User: The target is an amidohydrolase-related domain-containing protein.

Target sequence: MTAPGVPVLDFHARLTPGDRAPAALLAAMDEAGIGRSVVSAGGLLSLDRLSAQINDGGRADVAAGNDRVHEQCARSAGRLLPFFFADPVRDVEAYRAAAGRFRGLEISPAVHGFRLDDPAVADLITIAAAARHPVYVVTLAHPGTRTADLAGLARRCTGVPFVWGHCGHTGLDFAGLAELAPVPNVHAEISGCLTVTAVQAVRRFGVSRVLFGTEYPLQHPRVELAKAAALGLAPSELREVMAGNAGRLLGEETT

Starting minibinder: GEVLVTVFFNPKFTEEAFEKILSFAKENGALVNFDMAGDFLKIFLKQKDGRGAAASILFPNREKFEKFKKEFPEYISEILDFSS

Backbone model:
Amino acid sequence: MTAPGVPVLDFHARLTPGDRAPAALLAAMDEAGIGRSVVSAGGLLSLDRLSAQINDGGRADVAAGNDRVHEQCARSAGRLLPFFFADPVRDVEAYRAAAGRFRGLEISPAVHGFRLDDPAVADLITIAAAARHPVYVVTLAHPGTRTADLAGLARRCTGVPFVWGHCGHTGLDFAGLAELAPVPNVHAEISGCLTVTAVQAVRRFGVSRVLFGTEYPLQHPRVELAKAAALGLAPSELREVMAGNAGRLLGEETT
Amino acid sequence: GEVLVTVFFNPKFTEEAFEKILSFAKENGALVNFDMAGDFLKIFLKQKDGRGAAASILFPNREKFEKFKKEFPEYISEILDFSS
């Protein structure tokens, strides 16, 4: 099992409210050997409320604090890469104005309770396309939020890279893997899913469309790193999953 | 070296058993997928379709994993071992 000695770009971590959150994340990154992390706002809901919305549906009309996330990332010496966490109901114009300060877009029906076919989502994706932003999407089991709905969105927006968060919402969404793998601009991000699901994501999507992530602080980064090590990849393939694929989605040139 | 497993729990699994497993993990240097957000497991325990809970656990060595299996057998339906 080999994980040490490769660059690691965590494609999904969260900055919760509070002045100590950036330092805590950076300390966790140092302990785990993670060089850089893509971050978006976290801690918007209690876990009880988030659980209820995942299971039963619902919407929280809560601001993500994107200005705070940008400011905290700007002070990180390039280690924290901010994604704008958008509520389609309220944030289309704010994202348009702020897109140049962020490296990508996140949308989540689990928090903001919207359908992926909502015209406001299309407006956000148009802005993301112009900004060359990858779009991180959480899918659920409710109508309009499913992997089929993400597949449809991605097929309508072929120039935009989509990142399917956590390989679904159950940790074991094999039907979602089968449904999304044929869609070439969809990438599977493996934070929080079971190890068997991550193995299948590599088999179905191919190495070039799988991204390492932790979902810190909800998941322990060491467990997620052990998951990635268990994929049985050759060193060159592991480098792609752990950093190279993410770097390309973020527009970073390599020589 | 380290031992990574997925543990599938059976319907006897309870919130009290989960807290005992978290305590075991802290005492034995193991890391549980749900440890930092203990409430995340509630999603699995309250799923409407009756599915059981699962966790990813990283043990520091095989001795600690074997100790875990001996201490909690009544709650476990299956273990997948990814560490060899």

Reply: All structures and outcomes here are computed predictions, unchecked by experiment.

User: Does the binder replacement L58N give the target a stronger partner?

Reply: No, a far weaker one is predicted. On the binder's third strand, L58 rests against target R222, V223 and A226. Asparagine only grazes V223, and the pose shifts. A polar amide probably cannot replace leucine's nonpolar packing. The starting design remains the parent sequence.

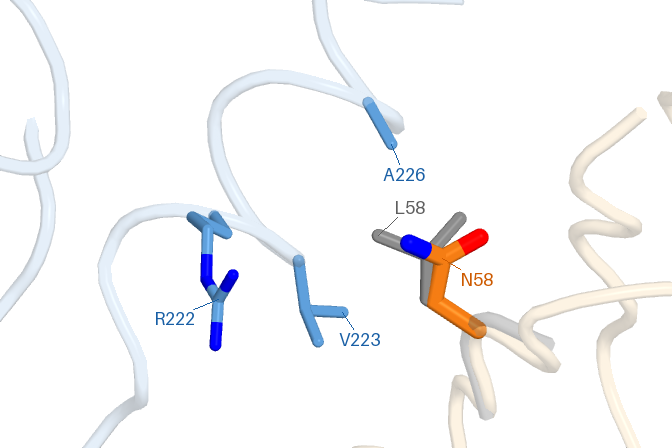
L58N beside target R222, V223 and A226, with the old side chain gray, the new one orange and target residues blue. These views use one predicted model apiece and draw its polar contacts as dashes; a bond that most other predictions lack is treated as absent in the text.

User: Evaluate D35S: better binder, worse binder, or equivalent?

Reply: A better binder, by prediction. Binder loop residue D35 has no steady target contact, whereas serine sits against target L194. The pose shifts, bringing binder N33 into a hydrogen bond with the target's H220 backbone and breaking the salt bridge between binder K48 and target D56. A small, uncharged residue may suit the neighborhood of L194 better than a carboxylate. D35S joins the parent sequence.

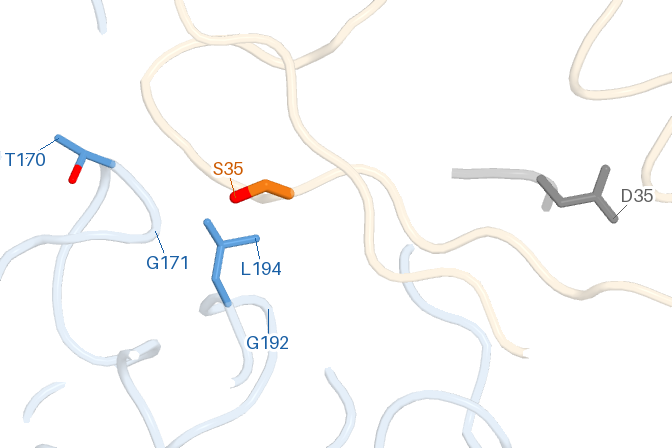
D35S near target T170, G171, G192 and L194, with the old binder overlaid on the new pose.

User: I'm worried T6S, G38N and D39S together might wreck binding. Should I be?

Reply: No, they seem to leave predicted binding alone. On the binder's first strand, T6S removes a methyl group and loosens contact with target L194. In its second helix, position 38 stays out of contact, while D39S trades a light touch on target S51 for packing against L218 and a hydrogen bond to Q219. These effects may cancel, or each may be small. None is kept.

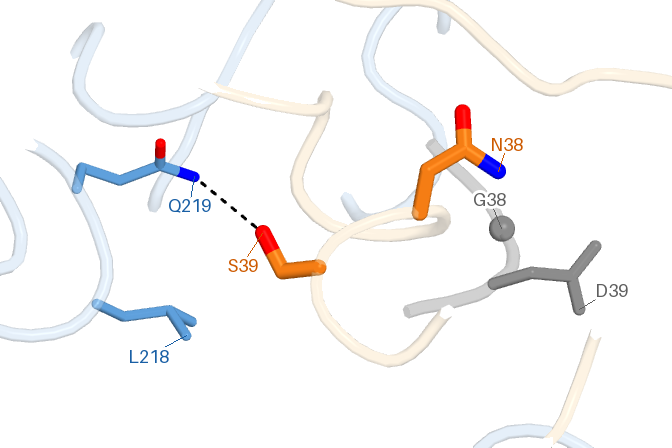
D39S and G38N with target L218 and Q219, the old binder overlaid on the new pose.

User: Is binding impaired by T6I?

Reply: Yes, it is predicted to be impaired. Binder T6 meets target L194, and isoleucine reaches T195 and V196 as well. The added contacts do not explain the decline, though the extra bulk may fit poorly. T6 stays.

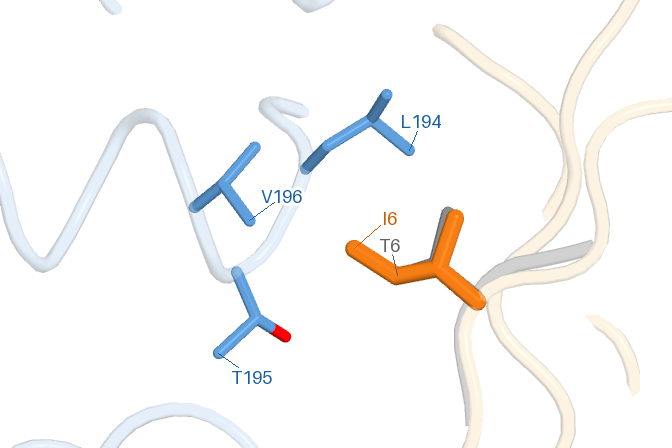
T6I beside target L194, T195 and V196.

User: Label the variant with N33K, I43W and S56M as gain, loss, or neutral for binding.

Reply: A large predicted loss. In the parent sequence, N33 on the second strand hydrogen bonds to target Q219, E224 and the H220 backbone. Binder I43 lies against target S51, and binder S56 skims target L194, T195, V223 and K227. The variant cannot be placed reliably, so its contacts are unknown. Larger side chains may crowd the interface, but no single replacement can be blamed. All are dropped.

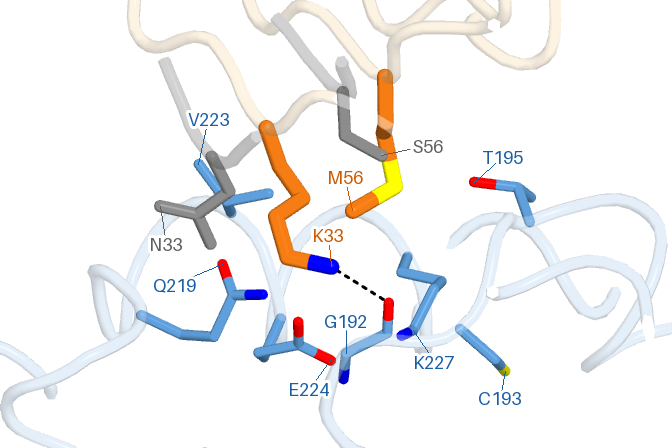
N33K and S56M with target G192, C193, T195, Q219, V223, E224 and K227.

User: Does L4D give the target a stronger partner than the parent sequence?

Reply: No, a much weaker one is expected. L4, on the binder's first strand, nestles against target A226 and K227, while aspartate only brushes them and A230. Losing nonpolar packing probably costs more than a negative charge near lysine can repay. L4 stays.

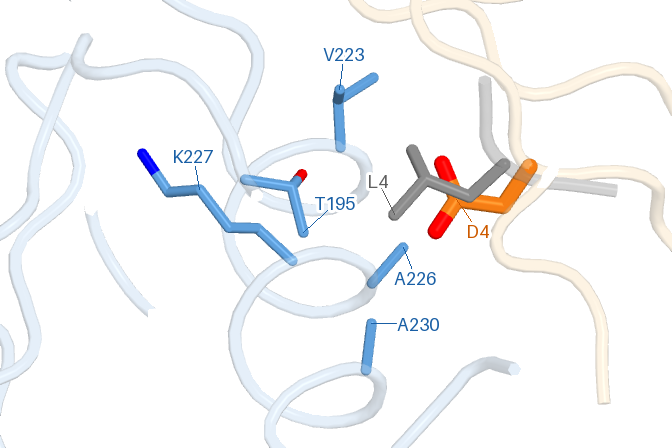
L4D near target T195, V223, A226, K227 and A230.

User: Evaluate G38Y: better, worse, or equivalent?

Reply: Equivalent, as modelled. Neither glycine nor tyrosine at this position in the binder's second helix makes steady target contact, which likely explains why a large ring matters so little. The parent sequence keeps G38.

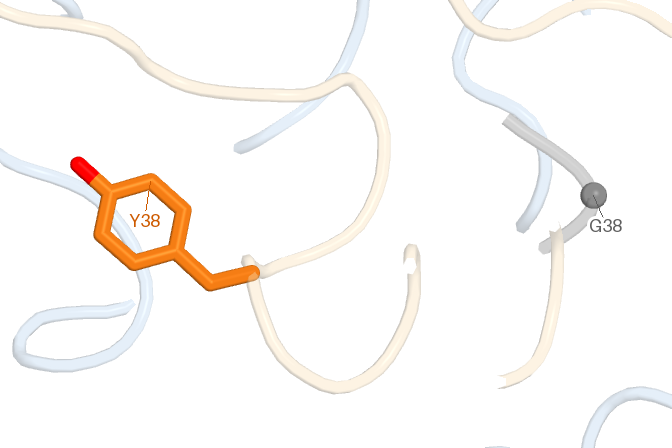
G38Y with the old binder overlaid on the new pose and no target residue near enough to draw.

User: Should I worry that D39M, S56N and D81E might wreck binding?

Reply: No, they are predicted to enhance it. Binder D39 only grazes target S51, whereas methionine settles against the nonpolar target L218. On the binder's third strand, S56N turns glancing contacts into packing against target L194 and hydrogen bonds to the C193 and T195 backbones and the T195 side chain. The longer amide plausibly reaches partners that serine cannot. Binder position 81 has no steady contact either way. This trial cannot divide the credit, and all three replacements enter the parent sequence.

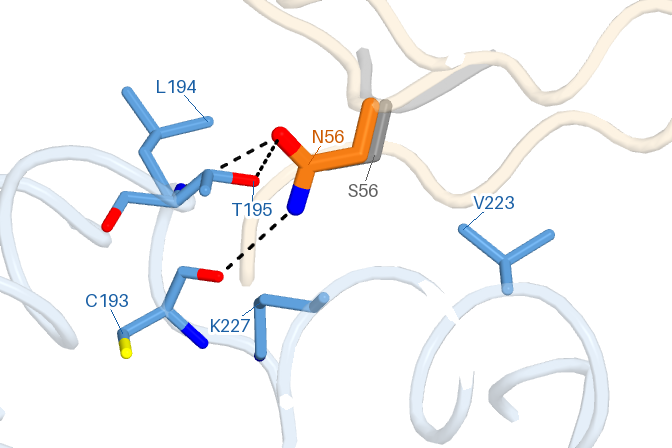
S56N among target C193, L194, T195, V223 and K227.

User: Is binding impaired by I43Q?

Reply: No, predicted binding is preserved. In the binder's second helix, I43 touches target D48 and S51, while glutamine touches S51 and A52. The backbone hydrogen bond between binder M36 and target G192 is lost without evident cost. This fairly polar patch seems to accept either side chain. I43 stays.

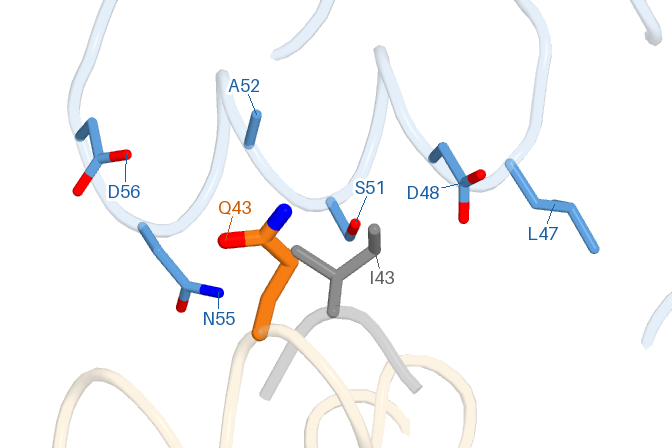
I43Q near target L47, D48, S51, A52, N55 and D56.

User: Label the combination of N33Y, K46M and Q47R as gain, loss, or neutral.

Reply: Loss, and a large one in the prediction. Tyrosine at binder position 33 leans on target G192 and Q219 but forfeits asparagine's hydrogen bonds. In the binder's second helix, K46M gives up a faint contact with target D48, and position 47 has no steady contact before or after. The pose shifts, and binder F34 and M36 lose their backbone hydrogen bonds to the target, while binder F40 leaves target I54. Disruption of the N33 network is the likeliest cause, though it is not isolated. None is kept.

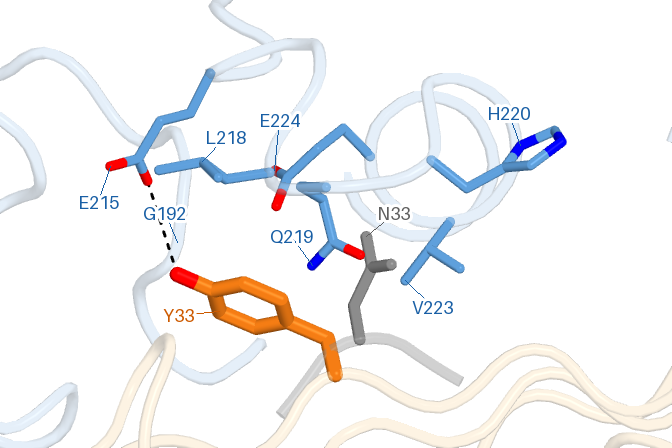
N33Y among target G192, E215, L218, Q219, H220, V223 and E224.

User: Does M36L give the target a stronger partner?

Reply: No, an equivalent one is predicted. M36, in the binder's second helix, fits against target H166, H169 and G192. Leucine retains the H166 packing and the backbone hydrogen bond with G192, which may be enough. The parent sequence keeps M36.

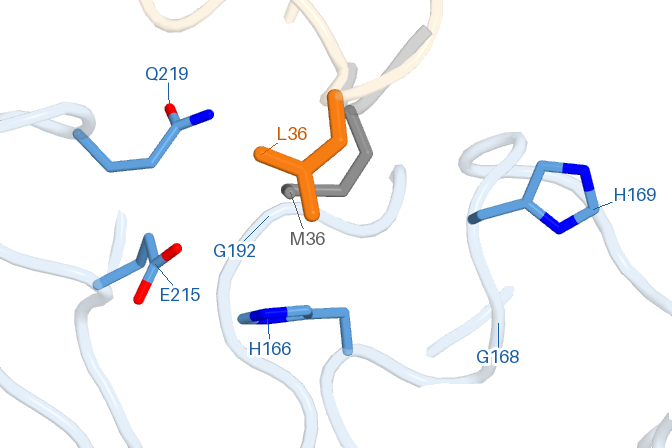
M36L near target H166, G168, H169, G192, E215 and Q219.

User: Evaluate T6W, N33Y and S35V together: better, worse, or equivalent?

Reply: A far worse binder, by prediction. In the parent sequence, T6 and S35 both touch target L194, S35 hydrogen bonds to the target's T170 backbone, and N33 holds its polar network. No dependable pose emerges for the variant. Valine lacks serine's hydroxyl, and the aromatic rings may be too bulky. N33Y again accompanies a steep decline, but again alongside other replacements. All are dropped.

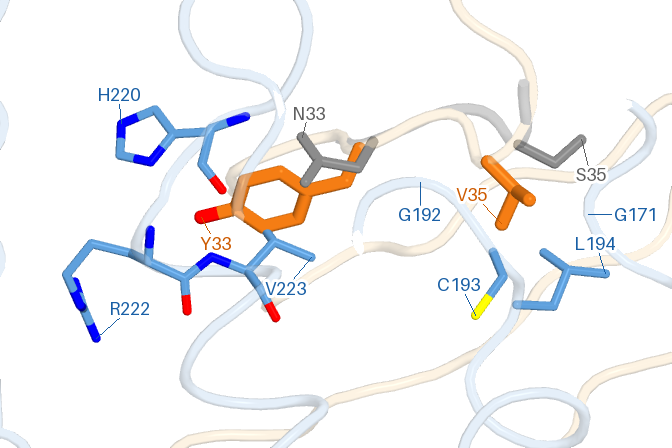
N33Y and S35V overlaid on the parent sequence's pose, with target G171, G192, C193, L194, H220, R222 and V223.

User: I'm worried about binding with M39S, L80F and S83W. Should I be?

Reply: No, computed binding hardly moves. Serine at binder position 39 keeps methionine's contact with target L218 and adds a hydrogen bond to Q219, so a long nonpolar side chain seems optional. On the binder's fourth strand, L80F loses a faint contact with target V196, and loop position 83 only skims target A229 and A230 either way. The parent sequence is unchanged.

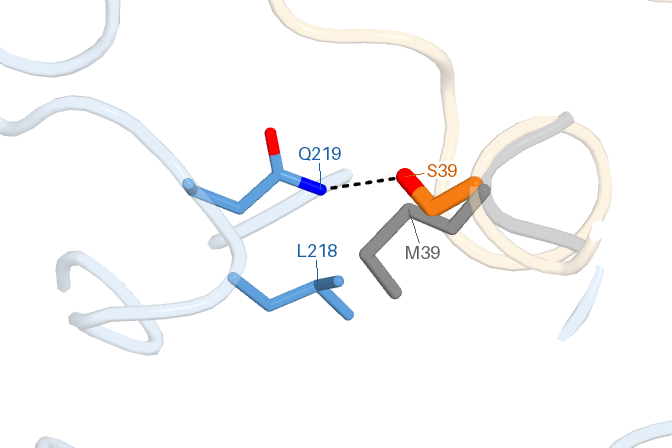
M39S beside target L218 and Q219.

User: Is binding impaired by A54N?

Reply: No, it is expected to hold. Both residues reach target L194 from the binder's third strand, and binder F8 gains contact with target L172. There appears to be room for a small amide, without clear benefit. A54 stays.

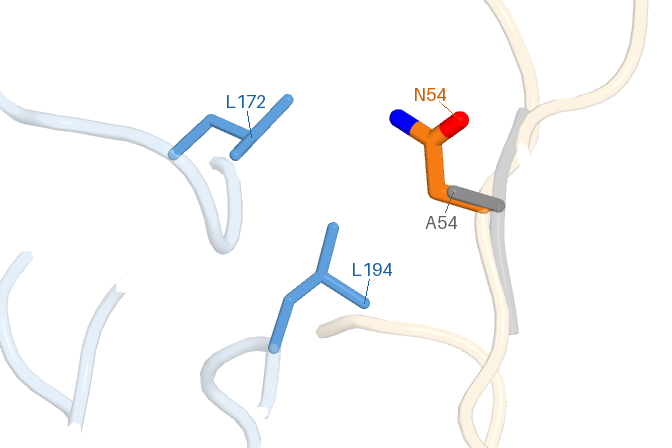
A54N beside target L172 and L194.

User: Label A37Y as gain, loss, or neutral.

Reply: Neutral, as modelled. A37, in the binder's second helix, touches target T170. Tyrosine instead reaches target I54, H166 and H169 and hydrogen bonds to H166. The contacts do not explain why this brings no gain. A37 stays.

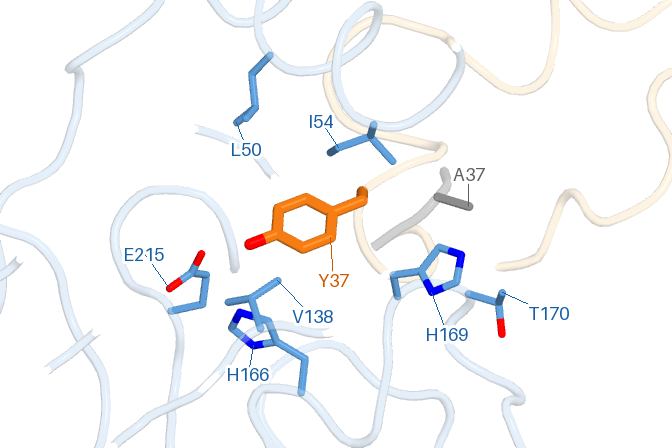
A37Y among target L50, I54, V138, H166, H169, T170 and E215.

User: Which design is best overall, and what does this target want from a binder?

Reply: The best carries D35S, D39M, S56N and D81E, and is predicted to bind far better than the start.

Final sequence: GEVLVTVFFNPKFTEEAFEKILSFAKENGALVNFSMAGMFLKIFLKQKDGRGAAANILFPNREKFEKFKKEFPEYISEILEFSS

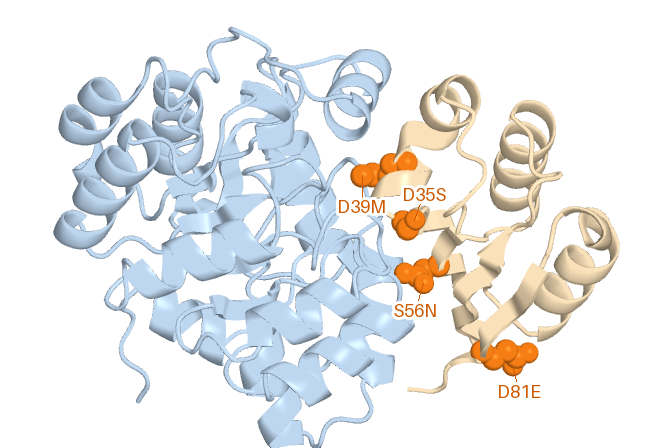
The final complex, with the target pale blue, the binder pale orange and side chains that differ from the start as orange spheres.

The predictions favor nonpolar side chains such as leucine at binder positions 4 and 58, against the target helix around A226. Near target L194, they favor a small, uncharged serine at binder position 35 and threonine over isoleucine at 6. Asparagines at binder positions 33 and 56 supply hydrogen bonds, the first to target Q219, H220 and E224 and the second to C193 and T195, although the evidence for both comes from combined replacements.

Binder position 36 accepts methionine or leucine, and 39 reaches target L218 as methionine or serine. Binder positions 37, 38, 43 and 54 tolerate the replacements tried without improving. The predictions argue against short polar or charged residues at 4 and 58, extra bulk at 6 and, less certainly, large side chains in place of N33.